Target, a bacterial DUF5615 domain-containing protein: MIILLGENFPLRAYTKLRQEGFSLEHILLGQRGIPDTQIMTRLKREELLFLTQDEDFVEVAPDCKANIIWSQVSQSMPIDKRVEIWVNAVKEFVSKKWKEKFFEFYDDGKLHPIEVTKT

Starting nanobody, numbered sequentially along the chain: QVQLQESGGGLVQAGGSLRLSCAASGSLSNANKAGWYRQAPGKQRELVAAIEFGVKPEYANSVKGRFTISRDNAANTVYLQMNSLKPEDTAVYYCNVKKLIKPTVEITYWGQGTQVTVSS

Predicted starting complex, target first:
């Protein structure tokens, strides 16, 4: 499964995921200034895992083939601890077969399925 | 971070009362709506009661006058007071909370459900 990290994730998150056995081909870093619309188009067409901190990507979740995990980890937490939580959330997602495609998580890194609707 | 847990279900004789509680982790003050739904065996899940800040509570016709929904934001809890219970009220009861993250985008959080059984 391809893992795409959204914008504003540090390189350290990518590095830590590689240390956990994820290859470069399975992790795409979104920090190269790719327009959000291009990312959203990809999310609509591909079954991948997308890690994001940006609620704008949660908005498009109902239209997506991609799995989306939405980090709401506290930004006041030290970077090394935040990286650990993000990595653990990715590991939890890939360790199971989920019925759900959209999740949020907080400081404990546990995935909670969410139902997203447009009104 | 909203996580919901229902309690207060059980076995009760017809005409009896139960109070269901839906405890939330995190703040319900940001929630747009809260509600109780039920699903009887072989039936679709149906709305029982809903409450929205600043709006009069909504009830299914089958429970009007018998059930009361209420919300305590300080306790992060939504309640369903069920009086004059009937065998047809037998179902798994689920609470939900709806949080608006954009003007047109809503996240719904569901509880795991609590069984209510009304014996005749």
């Amino acid at each position: 499964m391809i893992i795409l990290l959204g914008e504003n994730f540090p390189l350290r998150a990518y590095t830590k995921l590689r240390q956990e056995g994820f290859s470069l081909e399975h992790i795409l870093l979104g920090q190269r200034g790719i327009p959000d619309t291009q990312i959203m188009t990809r999310l609509k067409r591909e079954e991948l895992l997308f890690l994001t901190q940006d609620e704008d990507f949660v908005e498009v979740a109902p239209d997506c083939k991609a799995n989306i995990i939405w980090s709401q980890v506290s930004q006041s937490m030290p970077i090394d601890k935040r990286v650990e939580i993000w990595v653990n959330a990715v590991k939890e997602f890939v360790s199971k077969k989920w019925k759900e495609k959209f999740f949020e998580f907080y400081d404990d890194g546990k995935l909670h399925p969410i139902e997203v609707t447009k009104t | 971070q909203v996580q919901l847990q229902e309690s207060g279900g059980g076995l009760v004789q017809a005409g009896g009362s139960l109070r269901l509680s839906c405890a939330a982790s995190g703040s319900l003050s940001n929630a747009n709506k809260a509600g109780w739904y039920r699903q009887a065996p072989g039936k679709q899940r149906e709305l029982v009661a809903a409450i929205e800040f600043g709006v009069k509570p909504e009830y299914a016709n089958s429970v009007k006058g018998r059930f009361t929904i209420s919300r305590d934001n300080a306790a992060n809890t939504v309640y369903l007071q069920m009086n004059s219970l009937k065998p047809e009220d037998t179902a798994v009861y689920y609470c939900n909370v709806k949080k608006l993250i954009k003007p047109t985008v809503e996240i719904t959080y569901w509880g795991q459900g609590t069984q209510v059984t009304v014996s005749s």

All structures and binding changes here come from a model's predictions for each variant, not from measurements.

Problem: In the binder's CDR3 loop, T104 and T108 form backbone hydrogen bonds with target T119 and E115, respectively. Imagine a design differing from the start only by T104V/T108S. How would its affinity compare?

Solution: Much lower predicted affinity, so the start remains the current lead. No reliable bound structure emerges, leaving the two replacements' roles unresolved.

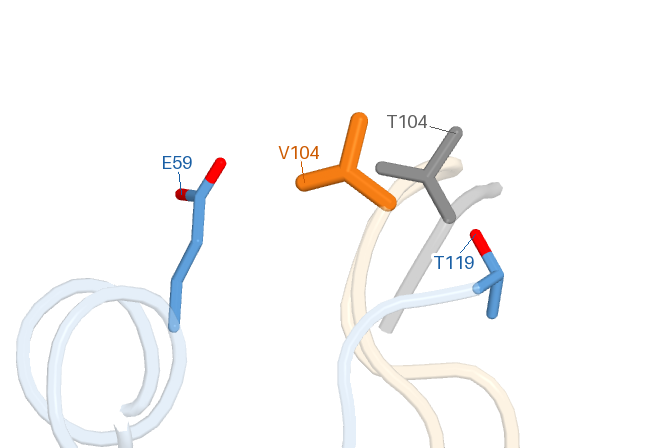
T104V near target E59 and T119, with the old side chain gray, the new one orange and target residues blue. In every panel, a dashed line is a polar contact in that particular model; the text counts only contacts that most of the models share.

Problem: Binder I101 rests against target V58 and W70, and binder T108 against target E115. Is I101G/T108R expected to keep, gain or lose binding?

Solution: It is expected to lose heavily, and the model cannot place it with confidence. Glycine may leave a hydrophobic patch uncovered, though arginine could also contribute.

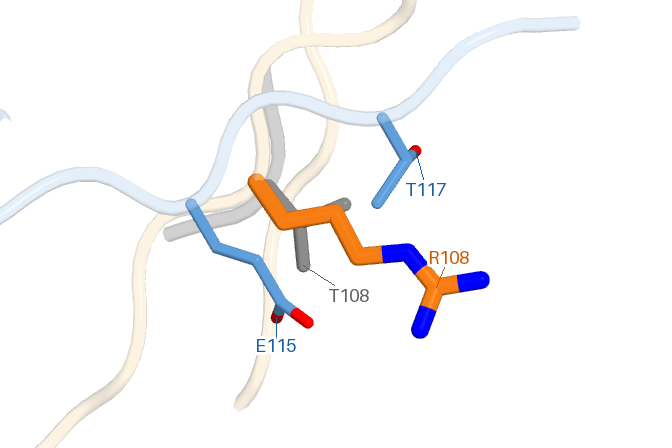
T108R near target E115 and T117.

Problem: Would I101F, enlarging the side chain that meets target V58 and W70, help or hurt the interaction?

Solution: It is predicted to help and becomes the current lead. F101 keeps both contacts and adds target E55, probably because its ring covers more surface. Elsewhere, binder Q3 and P103 gain hydrogen bonds to target H112 and T119, while binder I107 leaves target W70 and binder Y109 loses its bond to target E104.

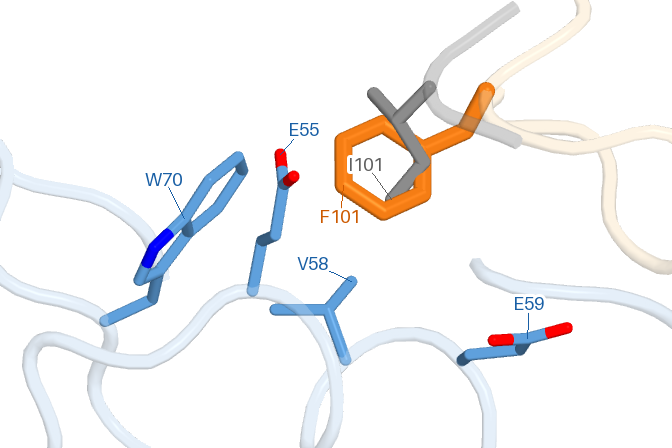
I101F among target E55, V58, E59 and W70.

Problem: Binder F101 now touches target E55, V58 and W70. With F101L as the only change, how would affinity compare?

Solution: Predicted affinity is roughly unchanged, and F101 stays. Leucine reaches the same residues, suggesting that nonpolar reach matters more here than aromaticity.

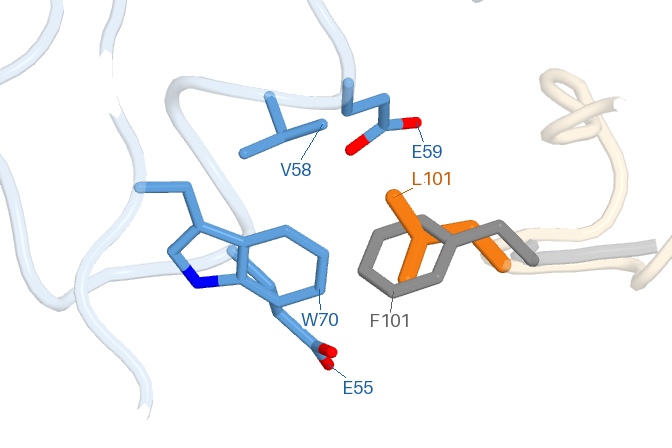
F101L among target E55, V58, E59 and W70.

Problem: Binder T104 hydrogen-bonds to target E59 and T119, while binder T108 pairs with target E115. Should T104R/T108H keep, gain or lose binding?

Solution: The model expects a loss. Backbone pairing survives and H108 adds a bond to target T117, but R104 gives up the E59 bond and one to T119. Those losses may matter, although neither replacement is tested alone.

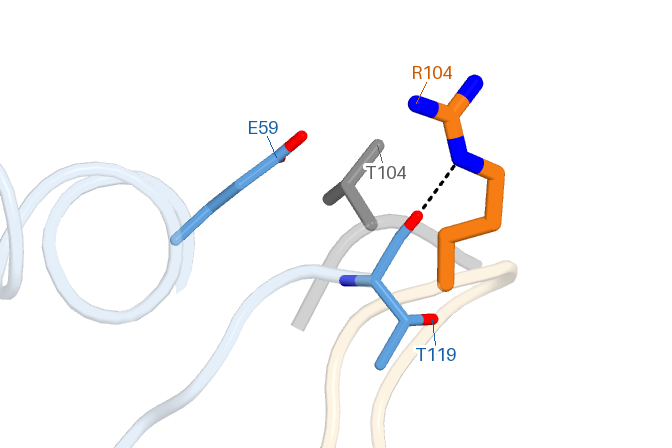
T104R beside target E59 and T119.

Problem: Binder I107 lies against target I114. Would I107V help or hurt?

Solution: It hurts predicted binding. Valine still touches target I114, so the contacts offer no clear explanation; the smaller side chain may fill the space less snugly.

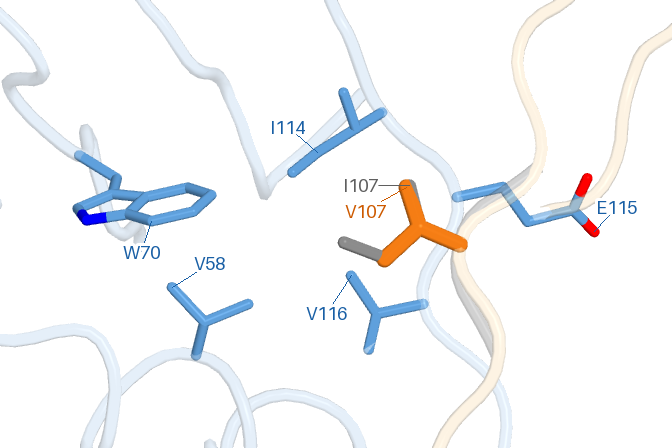
I107V near target V58, W70, I114 and V116.

Problem: Binder E106 pairs its backbone with that of target T117. Picture the current lead with E106I. How would affinity compare?

Solution: Predicted affinity is higher, and E106I is carried forward with I101F. The pairing persists, I106 now leans on target T119, and binder V105 reaches target T117. Isoleucine favors extended strands, and removing a negative charge may also suit this acidic site.

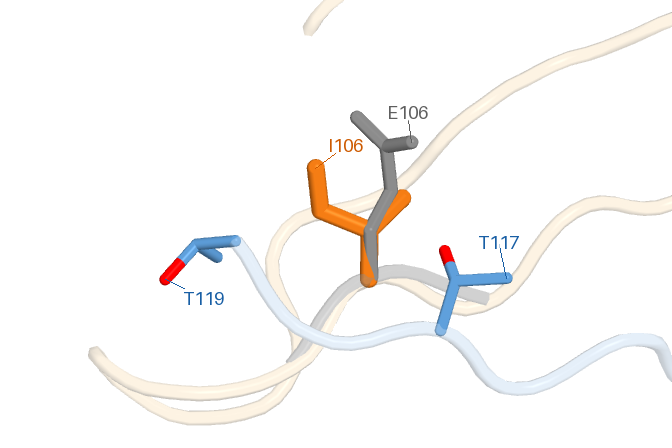
E106I beside target T117 and T119.

Problem: Binder F101 spans target E55, V58 and W70. Is F101V likely to keep, gain or lose binding?

Solution: A large loss is predicted. V101 touches only target E55, and binder K102 loses its salt bridge to that residue. Unlike leucine, valine appears too short to reach the hydrophobic patch.

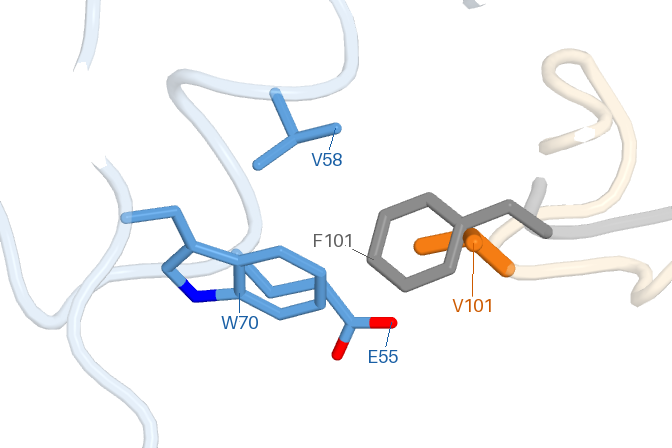
F101V near target E55, V58 and W70.

Problem: Binder T108 rests on target E115 and pairs with its backbone. Would T108V help or hurt?

Solution: It is predicted to hurt. Both contacts remain, so they do not explain the result. Valine is similar in shape but has a methyl in place of the hydroxyl, which may suit these polar surroundings less well.

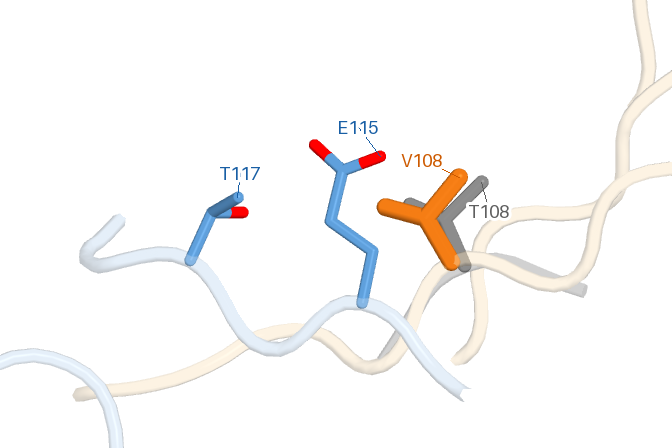
T108V beside target E115 and T117.

Problem: Binder V105 nestles against target E59, V116 and T117. If the current lead carried V105H, how would affinity compare?

Solution: Modelled affinity is far lower. Histidine touches target E59 and K118 and bonds to the E59 backbone, but leaves V116 and T117. Binder T104 also loses its bond to target E59. The new polar contact apparently cannot replace a compact nonpolar fit.

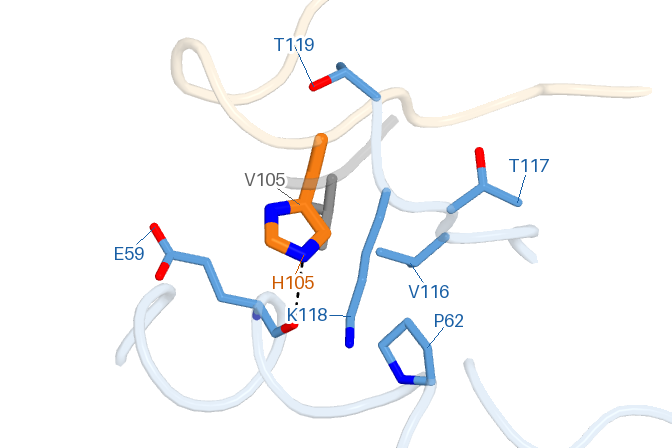
V105H among target E59, P62, V116, T117 and K118.

Problem: Binder F101 covers target E55, V58 and W70, and binder I106 leans on target T119. Is F101L/I106S expected to keep, gain or lose binding?

Solution: It is expected to lose binding. L101 retains those partners, while S106 keeps its backbone bond to target T117 but no longer touches T119. Since F101L was neutral in an earlier lead, serine is the likelier cause.

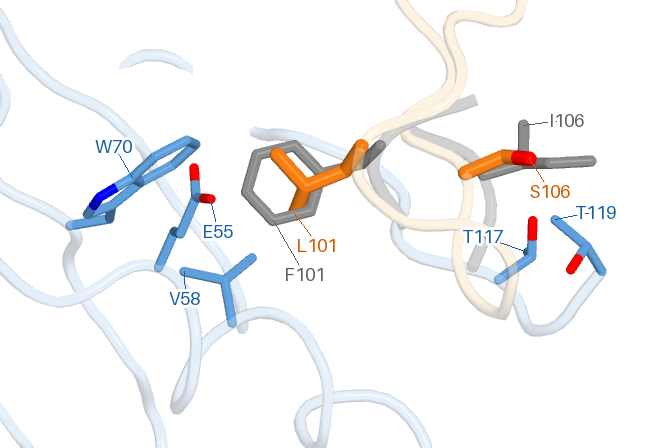
F101L/I106S with target E55, V58, W70, T117 and T119.

Problem: Binder K102 forms salt bridges with target E55 and D56, and the backbone of binder P103 bonds to target T119. Would K102R/P103G help or hurt?

Solution: The pair helps in the model and joins the current lead. R102 bridges target E59 as well as E55 and D56, while G103 only grazes T119. Arginine's broad charged group plausibly suits the acidic cluster, and glycine may relax the turn, but their contributions cannot be separated.

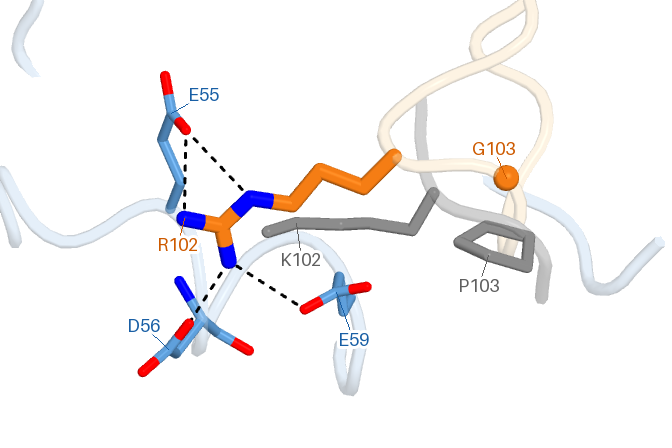
K102R/P103G near target E55, D56 and E59.

Problem: Binder F101 now contacts target E55, V58, E59 and W70, while binder G103 hardly meets target T119. Imagine adding F101Y/G103P. How would affinity compare?

Solution: Computed affinity is much lower. Y101 hydrogen-bonds to target E55 and keeps W70 but loses V58 and E59; P103 regains its T119 bond. The hydroxyl may draw the ring out of position, though restoring proline could also be costly.

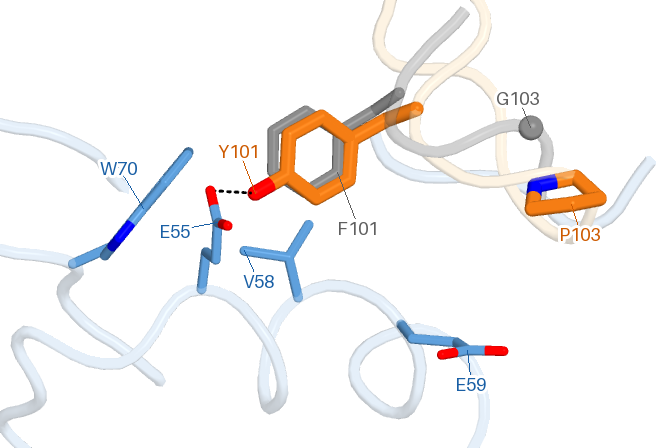
F101Y/G103P near target E55, V58, E59 and W70.

Problem: Binder F101 sits on that same patch, and binder T104 bonds to target E59 and T119. Should F101H/T104N keep, gain or lose binding?

Solution: A steep loss is predicted. N104 preserves threonine's hydrogen bonds, whereas H101, like tyrosine, bonds to target E55 and leaves V58 and E59. That suggests a polar ring fits poorly, without ruling out a cost from asparagine.

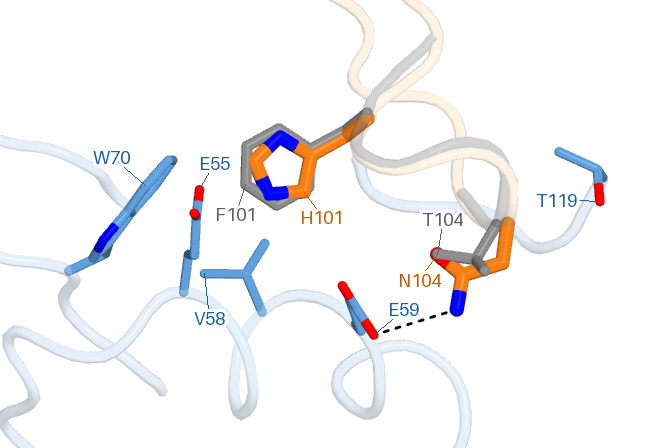
F101H/T104N with target E55, V58, E59, W70 and T119.

Problem: Binder V105 touches target E59, V116 and T117, and binder I106 lies along target T117 and T119. Would V105G/I106T help or hurt?

Solution: It is predicted to hurt badly, and no dependable complex is found. Losing neighboring hydrophobic side chains while adding glycine's flexibility may undermine the paired strand.

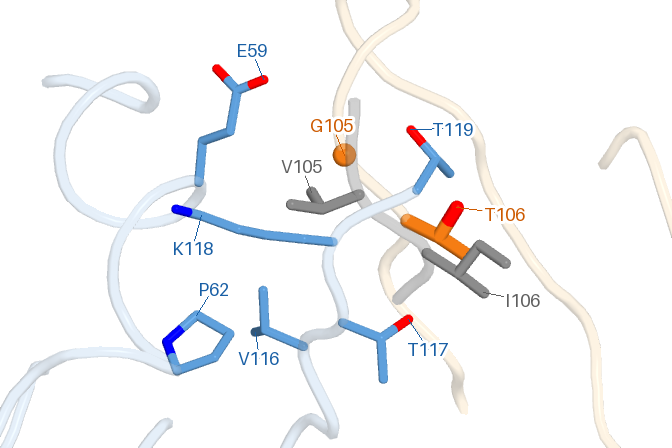
V105G/I106T near target E59, V116, T117 and T119.

Problem: Binder L100, also in CDR3, only brushes target T119. With L100V alone, how would affinity compare?

Solution: Predicted affinity is comparable, and L100 stays. Valine is equally peripheral, which probably explains the tolerance, even though binder Y109 loses its hydrogen bond to target E104.

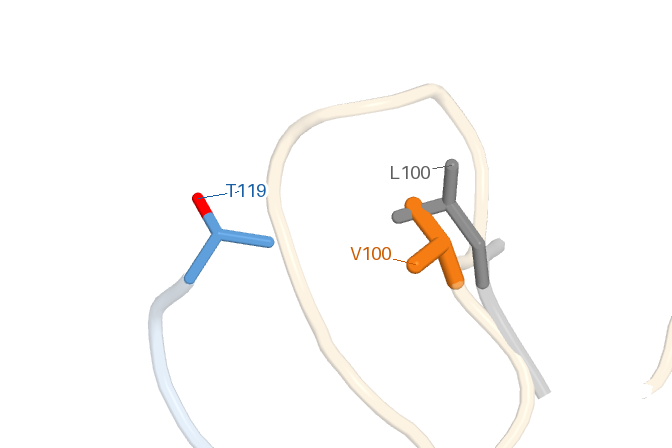
L100V near target T119.

Problem: Binder I107 contacts target I114. Is I107F expected to keep, gain or lose binding?

Solution: It is expected to lose a great deal. F107 meets target E59 instead, and the binder shifts, losing the packing of its Q3, R102 and V105 against target H112, E55 and T117, respectively. The ring seems too bulky for the original space.

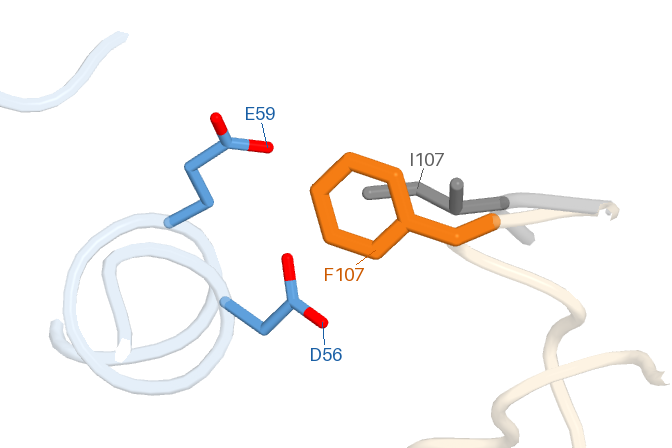
I107F near target D56 and E59, with the old binder laid onto the new pose.

Problem: Would I107L, reshaping the side chain beside target I114, help or hurt?

Solution: Neither, by the prediction, so I107 stays. Leucine touches target I114 and V116, while binder F101 and Y109 lose contact with target W70 and E104. Given the valine and phenylalanine results, size appears more important here than branching.

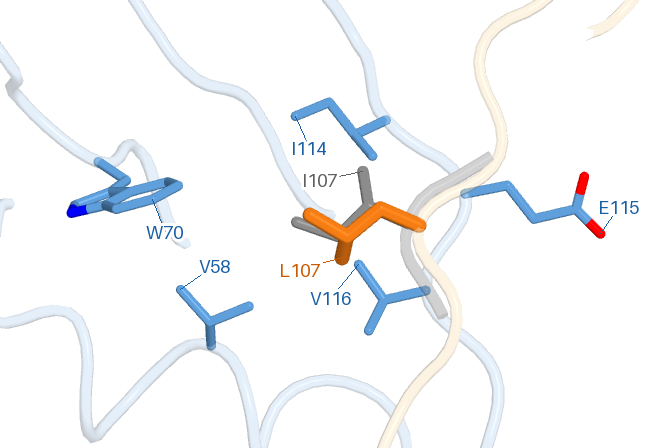
I107L among target V58, W70, I114 and V116.

Problem: At the end of CDR3, binder Y109 lies against target E104 and I114 and hydrogen-bonds to E104. Imagine a design with Y109G. How would affinity compare?

Solution: Predicted affinity is far lower, with no trustworthy bound arrangement. Since other designs shed the E104 bond harmlessly, lost ring packing or added backbone flexibility is the likelier reason.

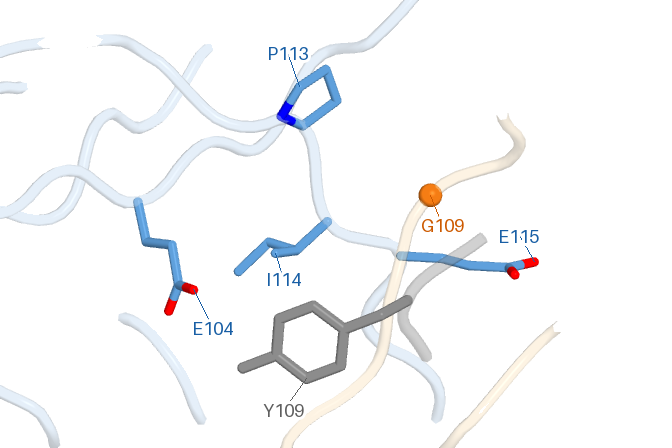
Y109G laid onto the earlier design's pose, near target E104, P113, I114 and E115.

The best design overall carries I101F/K102R/P103G/E106I: QVQLQESGGGLVQAGGSLRLSCAASGSLSNANKAGWYRQAPGKQRELVAAIEFGVKPEYANSVKGRFTISRDNAANTVYLQMNSLKPEDTAVYYCNVKKLFRGTVIITYWGQGTQVTVSS

Its predicted binding is far better than the start's, and its interface is modelled with moderate confidence.

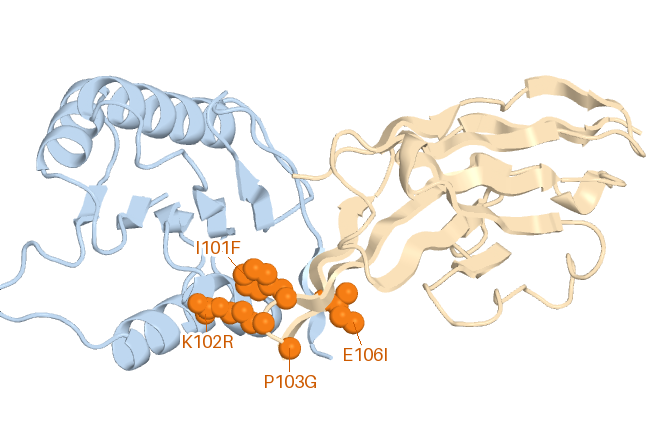
The final complex, with the target pale blue, the binder pale orange and side chains that differ from the start as orange spheres.

Against this target, the predictions favor a CDR3 strand whose positions 104, 106 and 108 pair with the backbone of target T119, T117 and E115. The binder's framework adds support, with Q1, Q3 and W110 meeting target Y106, H112 and E115.

Binder position 101 does best with phenylalanine or leucine reaching target V58 and W70. Arginine at 102, tested together with glycine at 103, suits the target's acidic E55, D56 and E59. Along the binder strand, the model favors threonine at 104 and 108, compact valine at 105, hydrophobic isoleucine at 106, isoleucine or leucine at 107, and tyrosine at 109, the last two positions facing target I114.

The predictions argue against short side chains at 101, histidine at 105, valine or phenylalanine at 107, valine at 108 and glycine at 109. Less certainly, because the replacements came in pairs, they also disfavor polar rings at 101, glycine at 105 and small polar residues at 106. A new hydrogen bond does not appear to repay lost nonpolar packing on this surface.